The target is a DUF4911 domain-containing protein from a Deltaproteobacteria bacterium, or possibly one domain of it.

Target sequence: MRETVTVHVRIPRREIAYFNFLLESYEGLASVSTLDPKEGVLELQVPPELMGELEAFLSGLREEIPLELLEVEPPQAP

Starting binder, a 68-residue miniprotein: SKEELIEELMEELEESFKKNGYDREAEMKVKREFYRKYLKDLDPDSKEFKEGAREFFKKLREVLREAQ

Folding the sequences together gives this model.
């Protein structure tokens, strides 16, 4: 199991499918789990070396939809 | 139609890759455009959404494979 950084974001519920669609085929960037489908809270697991790419992805997406960065948790060993 | 939109977008992406090589920004732009024009108003659990997404990614994978 690879070490990852945990990131939580909040987006409008209706945009969850869009978020998942955009990340599909973005090979190896992040795995996504829906923590709270009603509130639109997603959990991302990102390899630390790819945090820059994740940040760019989220920054670009923020220009299209409301996106709130809730927290970033340090890497956890397998 | 969905098929015509997918073909148009893939042609645009292929032309971009010919000029610039693989470009993730170009790939993301095509994903966003297909979603906005076809998927955004469909129920994500519907057959139409699932089939559209599947067909789109099938063609996208073909284009990406050729770019490498």
């Amino acid at each position: 199991m690879r070490e990852t950084v945990t990131v939580h974001v909040r987006i409008p519920r209706r945009e969850i499918a869009y978020f998942n669609f955009l990340l599909e085929s973005y090979e190896g960037l992040a795995s996504v789990s829906t923590l709270d489908p009603k509130e639109g809270v997603l959990e991302l697991q990102v390899p630390p070396e790819l945090m820059g790419e994740l940040e760019a992805f989220l920054s670009g997406l923020r220009e299209e939809i409301p996106l709130e960065l809730l927290e970033v948790e340090p890497p956890q060993a397998p | 139609s969905k098929e015509e939109l997918i073909e148009e977008l893939m042609e645009e992406l292929e032309e971009s890759f010919k000029k610039n090589g693989y470009d993730r920004e170009a790939e993301m732009k095509v994903k966003r455009e297909f979603y906005r024009k076809y998927l955004k108003d469909l129920d994500p659990d519907s057959k139409e959404f699932k089939e559209g997404a599947r067909e789109f990614f099938k063609k996208l994978r073909e284009v990406l494979r050729e770019a490498q």

The site spans the target's helical residues A17, Y18, F21, L22, E24, S25, F57 and E64, along with Y26 and E27 in a loop. Every structure and binding effect below, however believable, is computed rather than measured. Each trial alters the incumbent, the best design so far, and is compared with it. Changes always name binder residues.

What does F57L do, given that the binder's F57 rests against target F21, E24 and S25? Predicted binding is about the same, so the starting design stays. Leucine reaches the same residues, suggesting that the aromatic ring is dispensable.

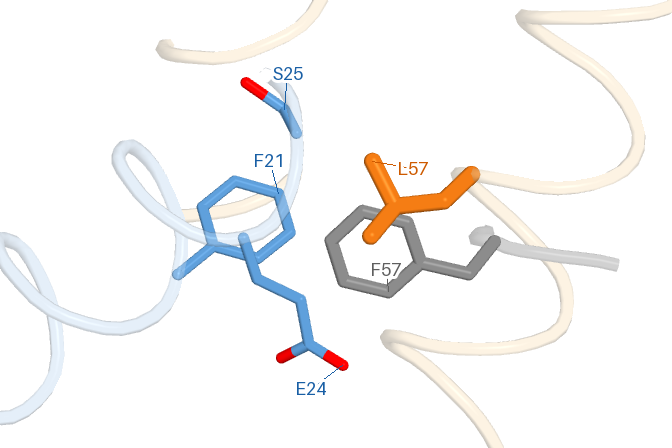
F57L beside target F21, E24 and S25, with the old side chain gray, the new one orange and target residues blue. Here and below, any dashes link polar atoms that lie close in one sampled model; a bond that most other predictions lack is treated as absent in the text.

How does E14R+R36Y fare, when neither original residue has a lasting target contact? The pair is predicted to diminish binding. Y36 hydrogen-bonds to target E15, but binder R24, M28 and K31 each lose a contact. Those losses may outweigh the gain, though neither change can be singled out.

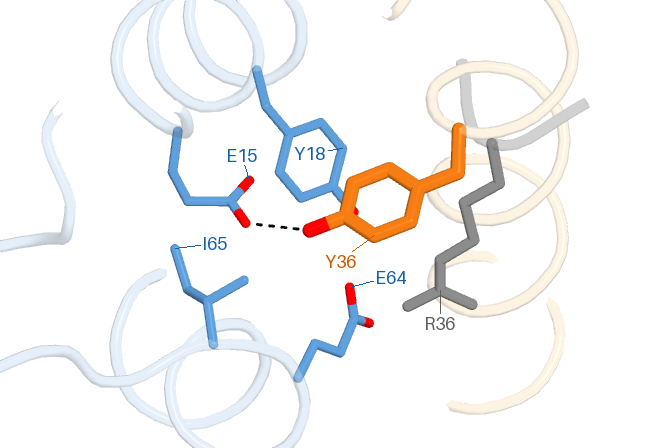
R36Y with target E15, Y18, E64 and I65.

Binder P44, in a loop, touches target A17, while F56 on the third helix meets target F21. What follows from P44W+F56V? Predicted binding is weaker, and the variant cannot be placed reliably. Bulk in the loop or lost cover over F21 could be responsible.

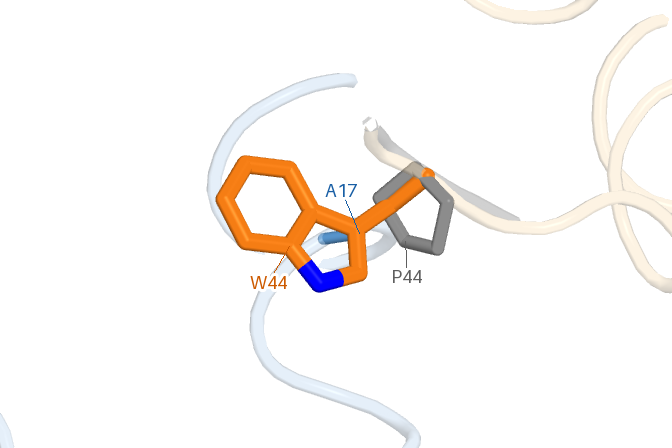
P44W overlaid on the incumbent's pose, near target A17.

What about E27K, a charge reversal where the binder only grazes target S25? It is predicted to diminish binding. The lysine finds no steady partner, and binder R24 loses its hydrogen bond to target Y26, so the effect may be indirect.

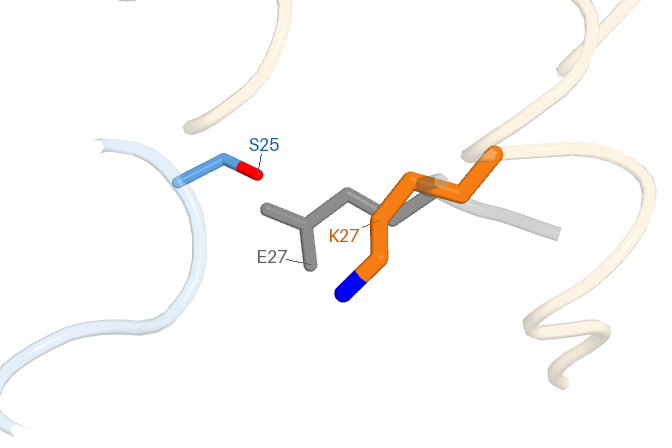
E27K near target S25.

Binder F49 just brushes target A17. What happens with F49V? Predicted binding weakens, and no dependable pose emerges. So light a contact hardly explains this, but a large ring may help support the binder's own fold.

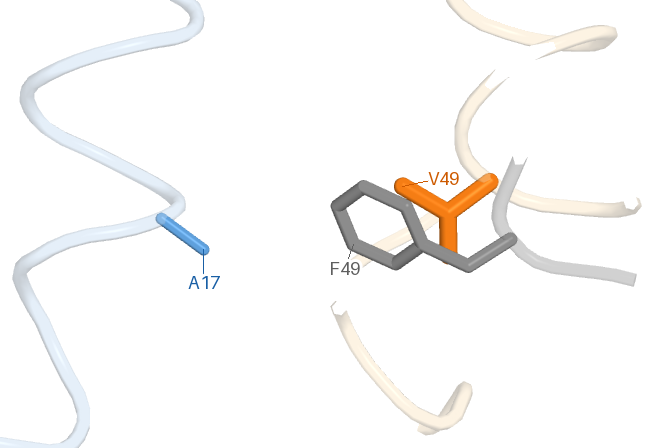
F49V near target A17.

Binder R24 lies against target Y26 and hydrogen-bonds to it, whereas R36 has no regular partner. Where does R24I+R36I lead? To weaker predicted binding, with the binder's position left uncertain. Isoleucine cannot make that hydrogen bond, but the pair also removes two positive charges, and the cause is unresolved.

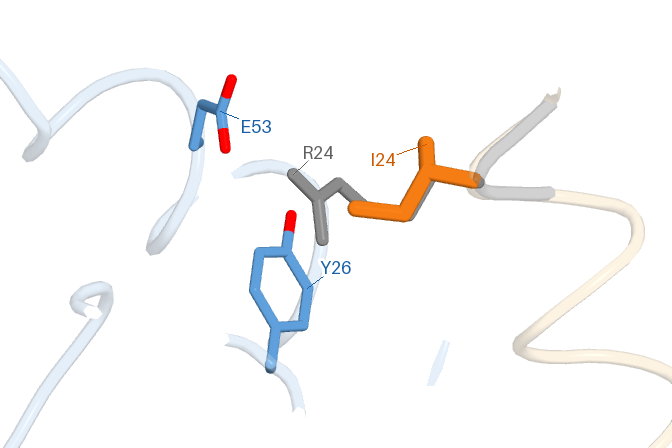
R24I overlaid on the incumbent's pose, with target Y26 and E53.

What is the effect of R32I, where the arginine forms a salt bridge with target E64? The change is predicted to diminish binding. Isoleucine only skims target Y18, L22 and E64, and hydrogen bonds from binder R24 and K31 disappear. Faint nonpolar contact seems a poor substitute for the charge pair.

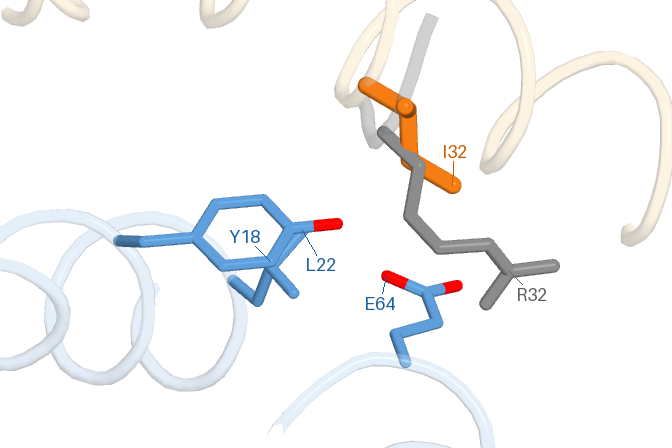
R32I with target Y18, L22 and E64.

Binder K31, on the second helix, presses on target F21 and L22 and hydrogen-bonds to S25 and the L22 backbone. How does K31A turn out? It is predicted to boost binding and joins the incumbent. Alanine touches those residues only lightly, and binder M28 now packs against target S25, although R24 loses its hydrogen bond to target Y26. Burying a charged lysine here may have cost more than its bonds repaid.

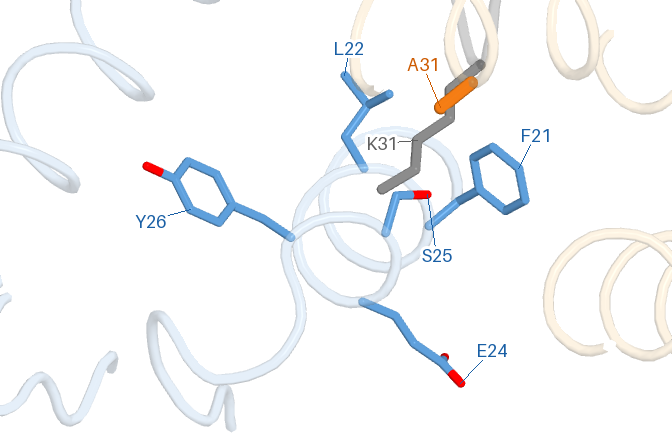
K31A with target F21, L22, E24, S25 and Y26.

What does F49Y do to the binder ring that brushes target A17? Predicted binding is essentially unchanged, and the change is not kept. Tyrosine grazes target A17 and F21. Taken with the valine result, this suggests that the position needs bulk and tolerates a hydroxyl.

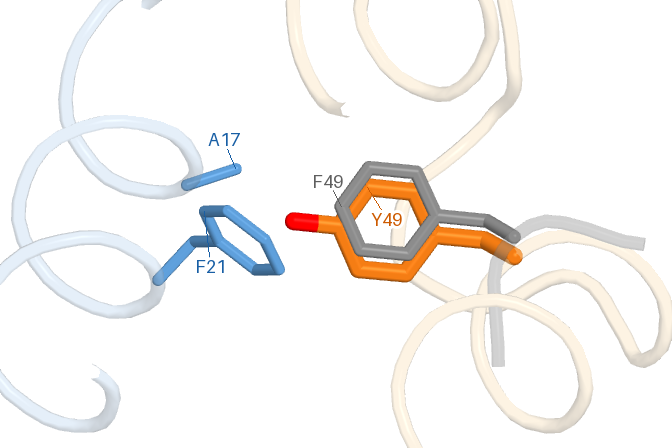
F49Y with target A17 and F21.

Binder F34 packs against target F21. What comes of F34L? Predicted binding is far weaker, and the complex has no trustworthy arrangement. With no pose to inspect, the reason remains open.

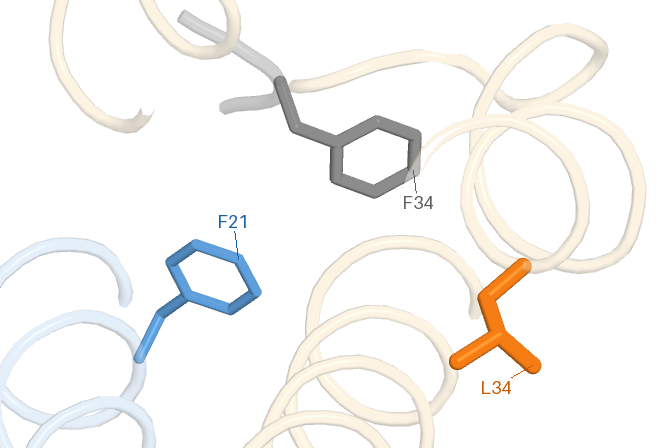
F34L overlaid on the incumbent's pose, beside target F21.

And F34V, replacing that same ring against target F21? Predicted binding holds about level, and the incumbent stands. Valine makes no steady target contact, so the ring's packing appears not to be essential. The contacts do not explain why leucine fares so much worse.

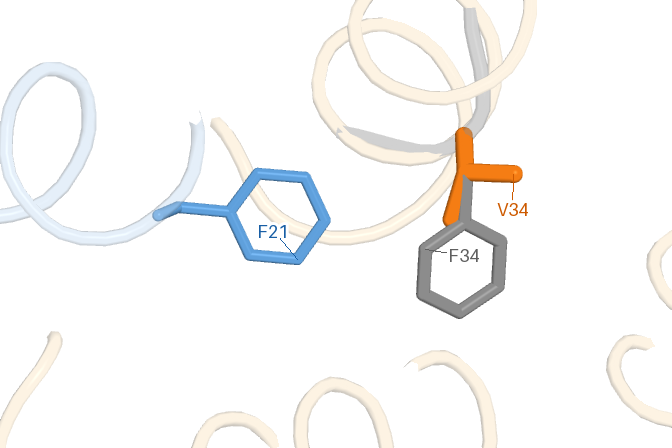
F34V beside target F21.

Binder L64, late in the third helix, has no persistent target contact. What does L64E bring? Predicted binding is stronger, and the change is carried forward. The glutamate sits near target E27, a like charge, yet binder R61 now packs and forms a salt bridge with that residue and hydrogen-bonds to the target's E24 backbone. The new glutamate may help position R61, a helical turn away.

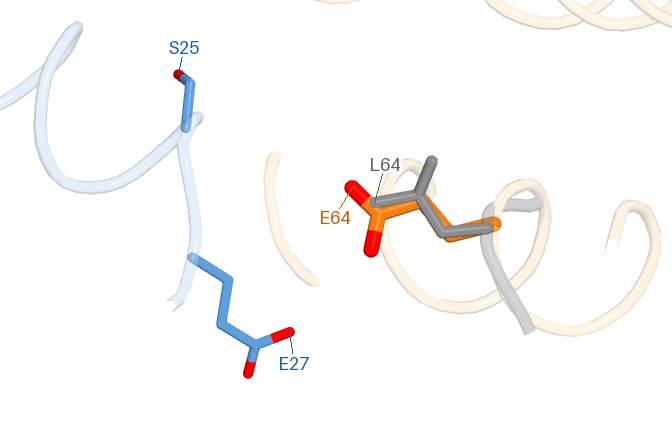
L64E with target S25 and E27.

Binder R24 now leans on target Y26 without a hydrogen bond. How does R24P compare? It is predicted to diminish binding. Proline still packs on Y26, so the contacts offer little explanation. Its rigid backbone or the missing positive charge may be unfavorable.

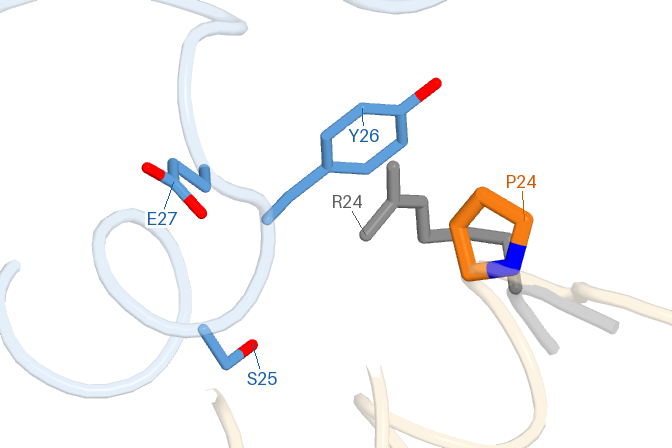
R24P with target S25, Y26 and E27.

What results from E3N+F57L, when binder E3 has no steady target contact and binder F57 covers target F21, E24 and S25? Together they are predicted to boost binding, and both enter the incumbent. N3 stays clear of the target, while L57 keeps E24 and S25 but leaves F21. F57L alone was neutral in the starting design, so the gain could come from E3N, the combination or the altered surroundings.

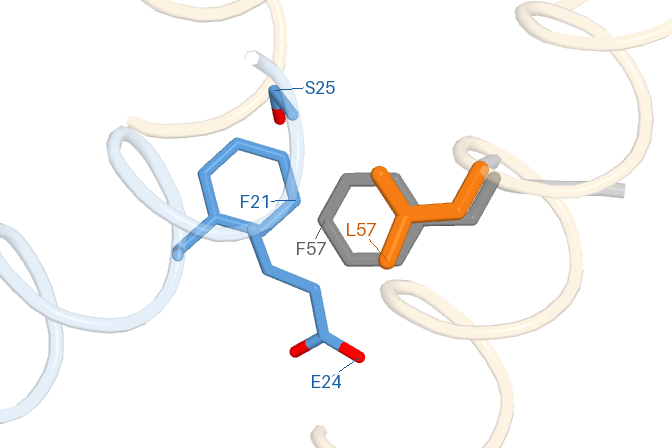
F57L with target F21, E24 and S25.

Binder E7, on the first helix, lacks a stable target contact, and R24 rests on target Y26. What does E7D+R24P do? Predicted binding is much weaker, with no reliable placement. Aspartate and proline both suit helices poorly, so the pair may unsettle the fold.

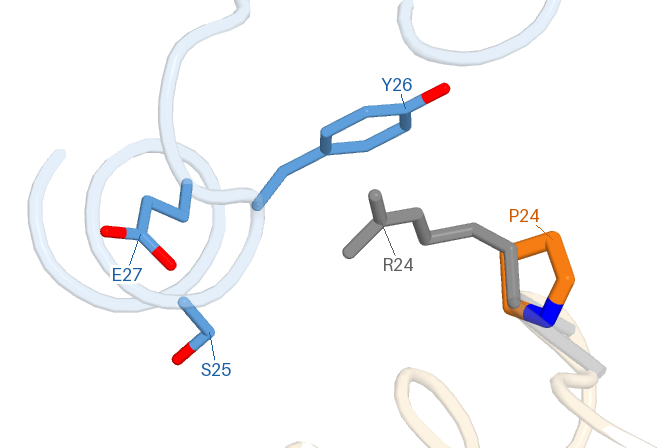
R24P overlaid on the incumbent's pose, with target S25, Y26 and E27.

What does R24P alone do to this incumbent, whose arginine packs on target Y26? Predicted binding is again weaker. Proline retains that contact, while binder M28 shifts from target L22 to S25, perhaps reflecting a disturbed second helix. The drop is smaller than with E7D included, suggesting that aspartate added to the harm.

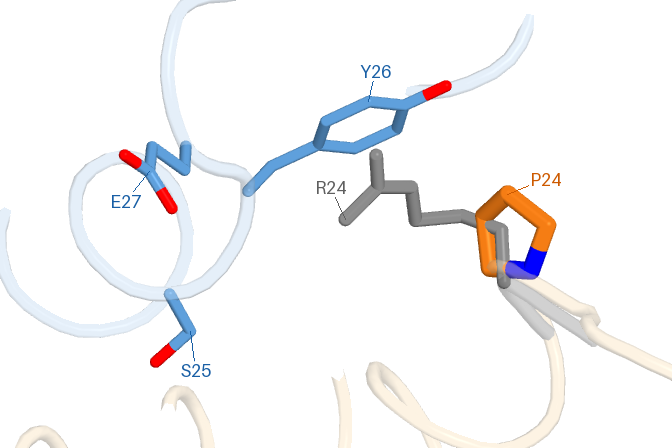
R24P beside target S25, Y26 and E27.

The best design overall carries E3N+K31A+F57L+L64E. Its modelled interface is confident, and its predicted binding is far stronger than that of the starting design.

Final sequence: SKNELIEELMEELEESFKKNGYDREAEMKVAREFYRKYLKDLDPDSKEFKEGAREFLKKLREVEREAQ

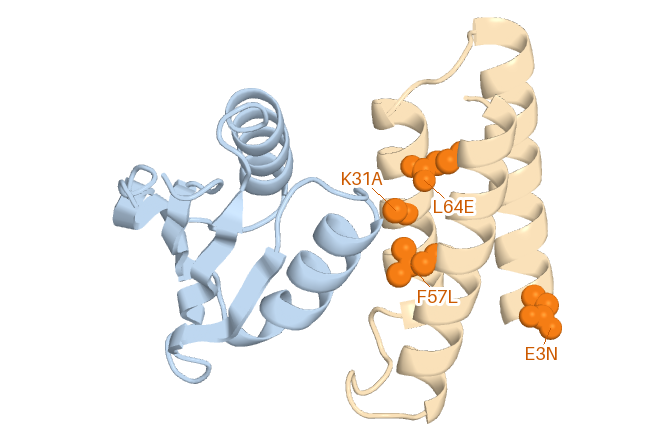
The final complex, with the target pale blue, the binder pale orange and side chains that differ from the start as orange spheres.

The predictions favor a nonpolar center around target F21, supplied by binder F34, Y35, L39, A53 and F56. Binder Y35 also packs on target A17 and Y18 and hydrogen-bonds to the Y18 backbone, while binder M28 covers target L22, Y26 and F57. Neither Y35 nor M28 was varied. Within the binder, small alanine is preferred to lysine at 31, an aromatic ring suits 49, and leucine serves at 57, against target E24 and S25.

Around that center, the predictions favor arginines: binder R32 paired with target E64, binder R61 with target E27, and binder R24 lying on target Y26. Glutamate is preferred to leucine at binder position 64, possibly through its effect on R61. The substitutions to avoid, on these predictions, are proline at 24, lysine at 27, isoleucine at 32, valine at 49 and leucine at 34, although valine is tolerated at 34.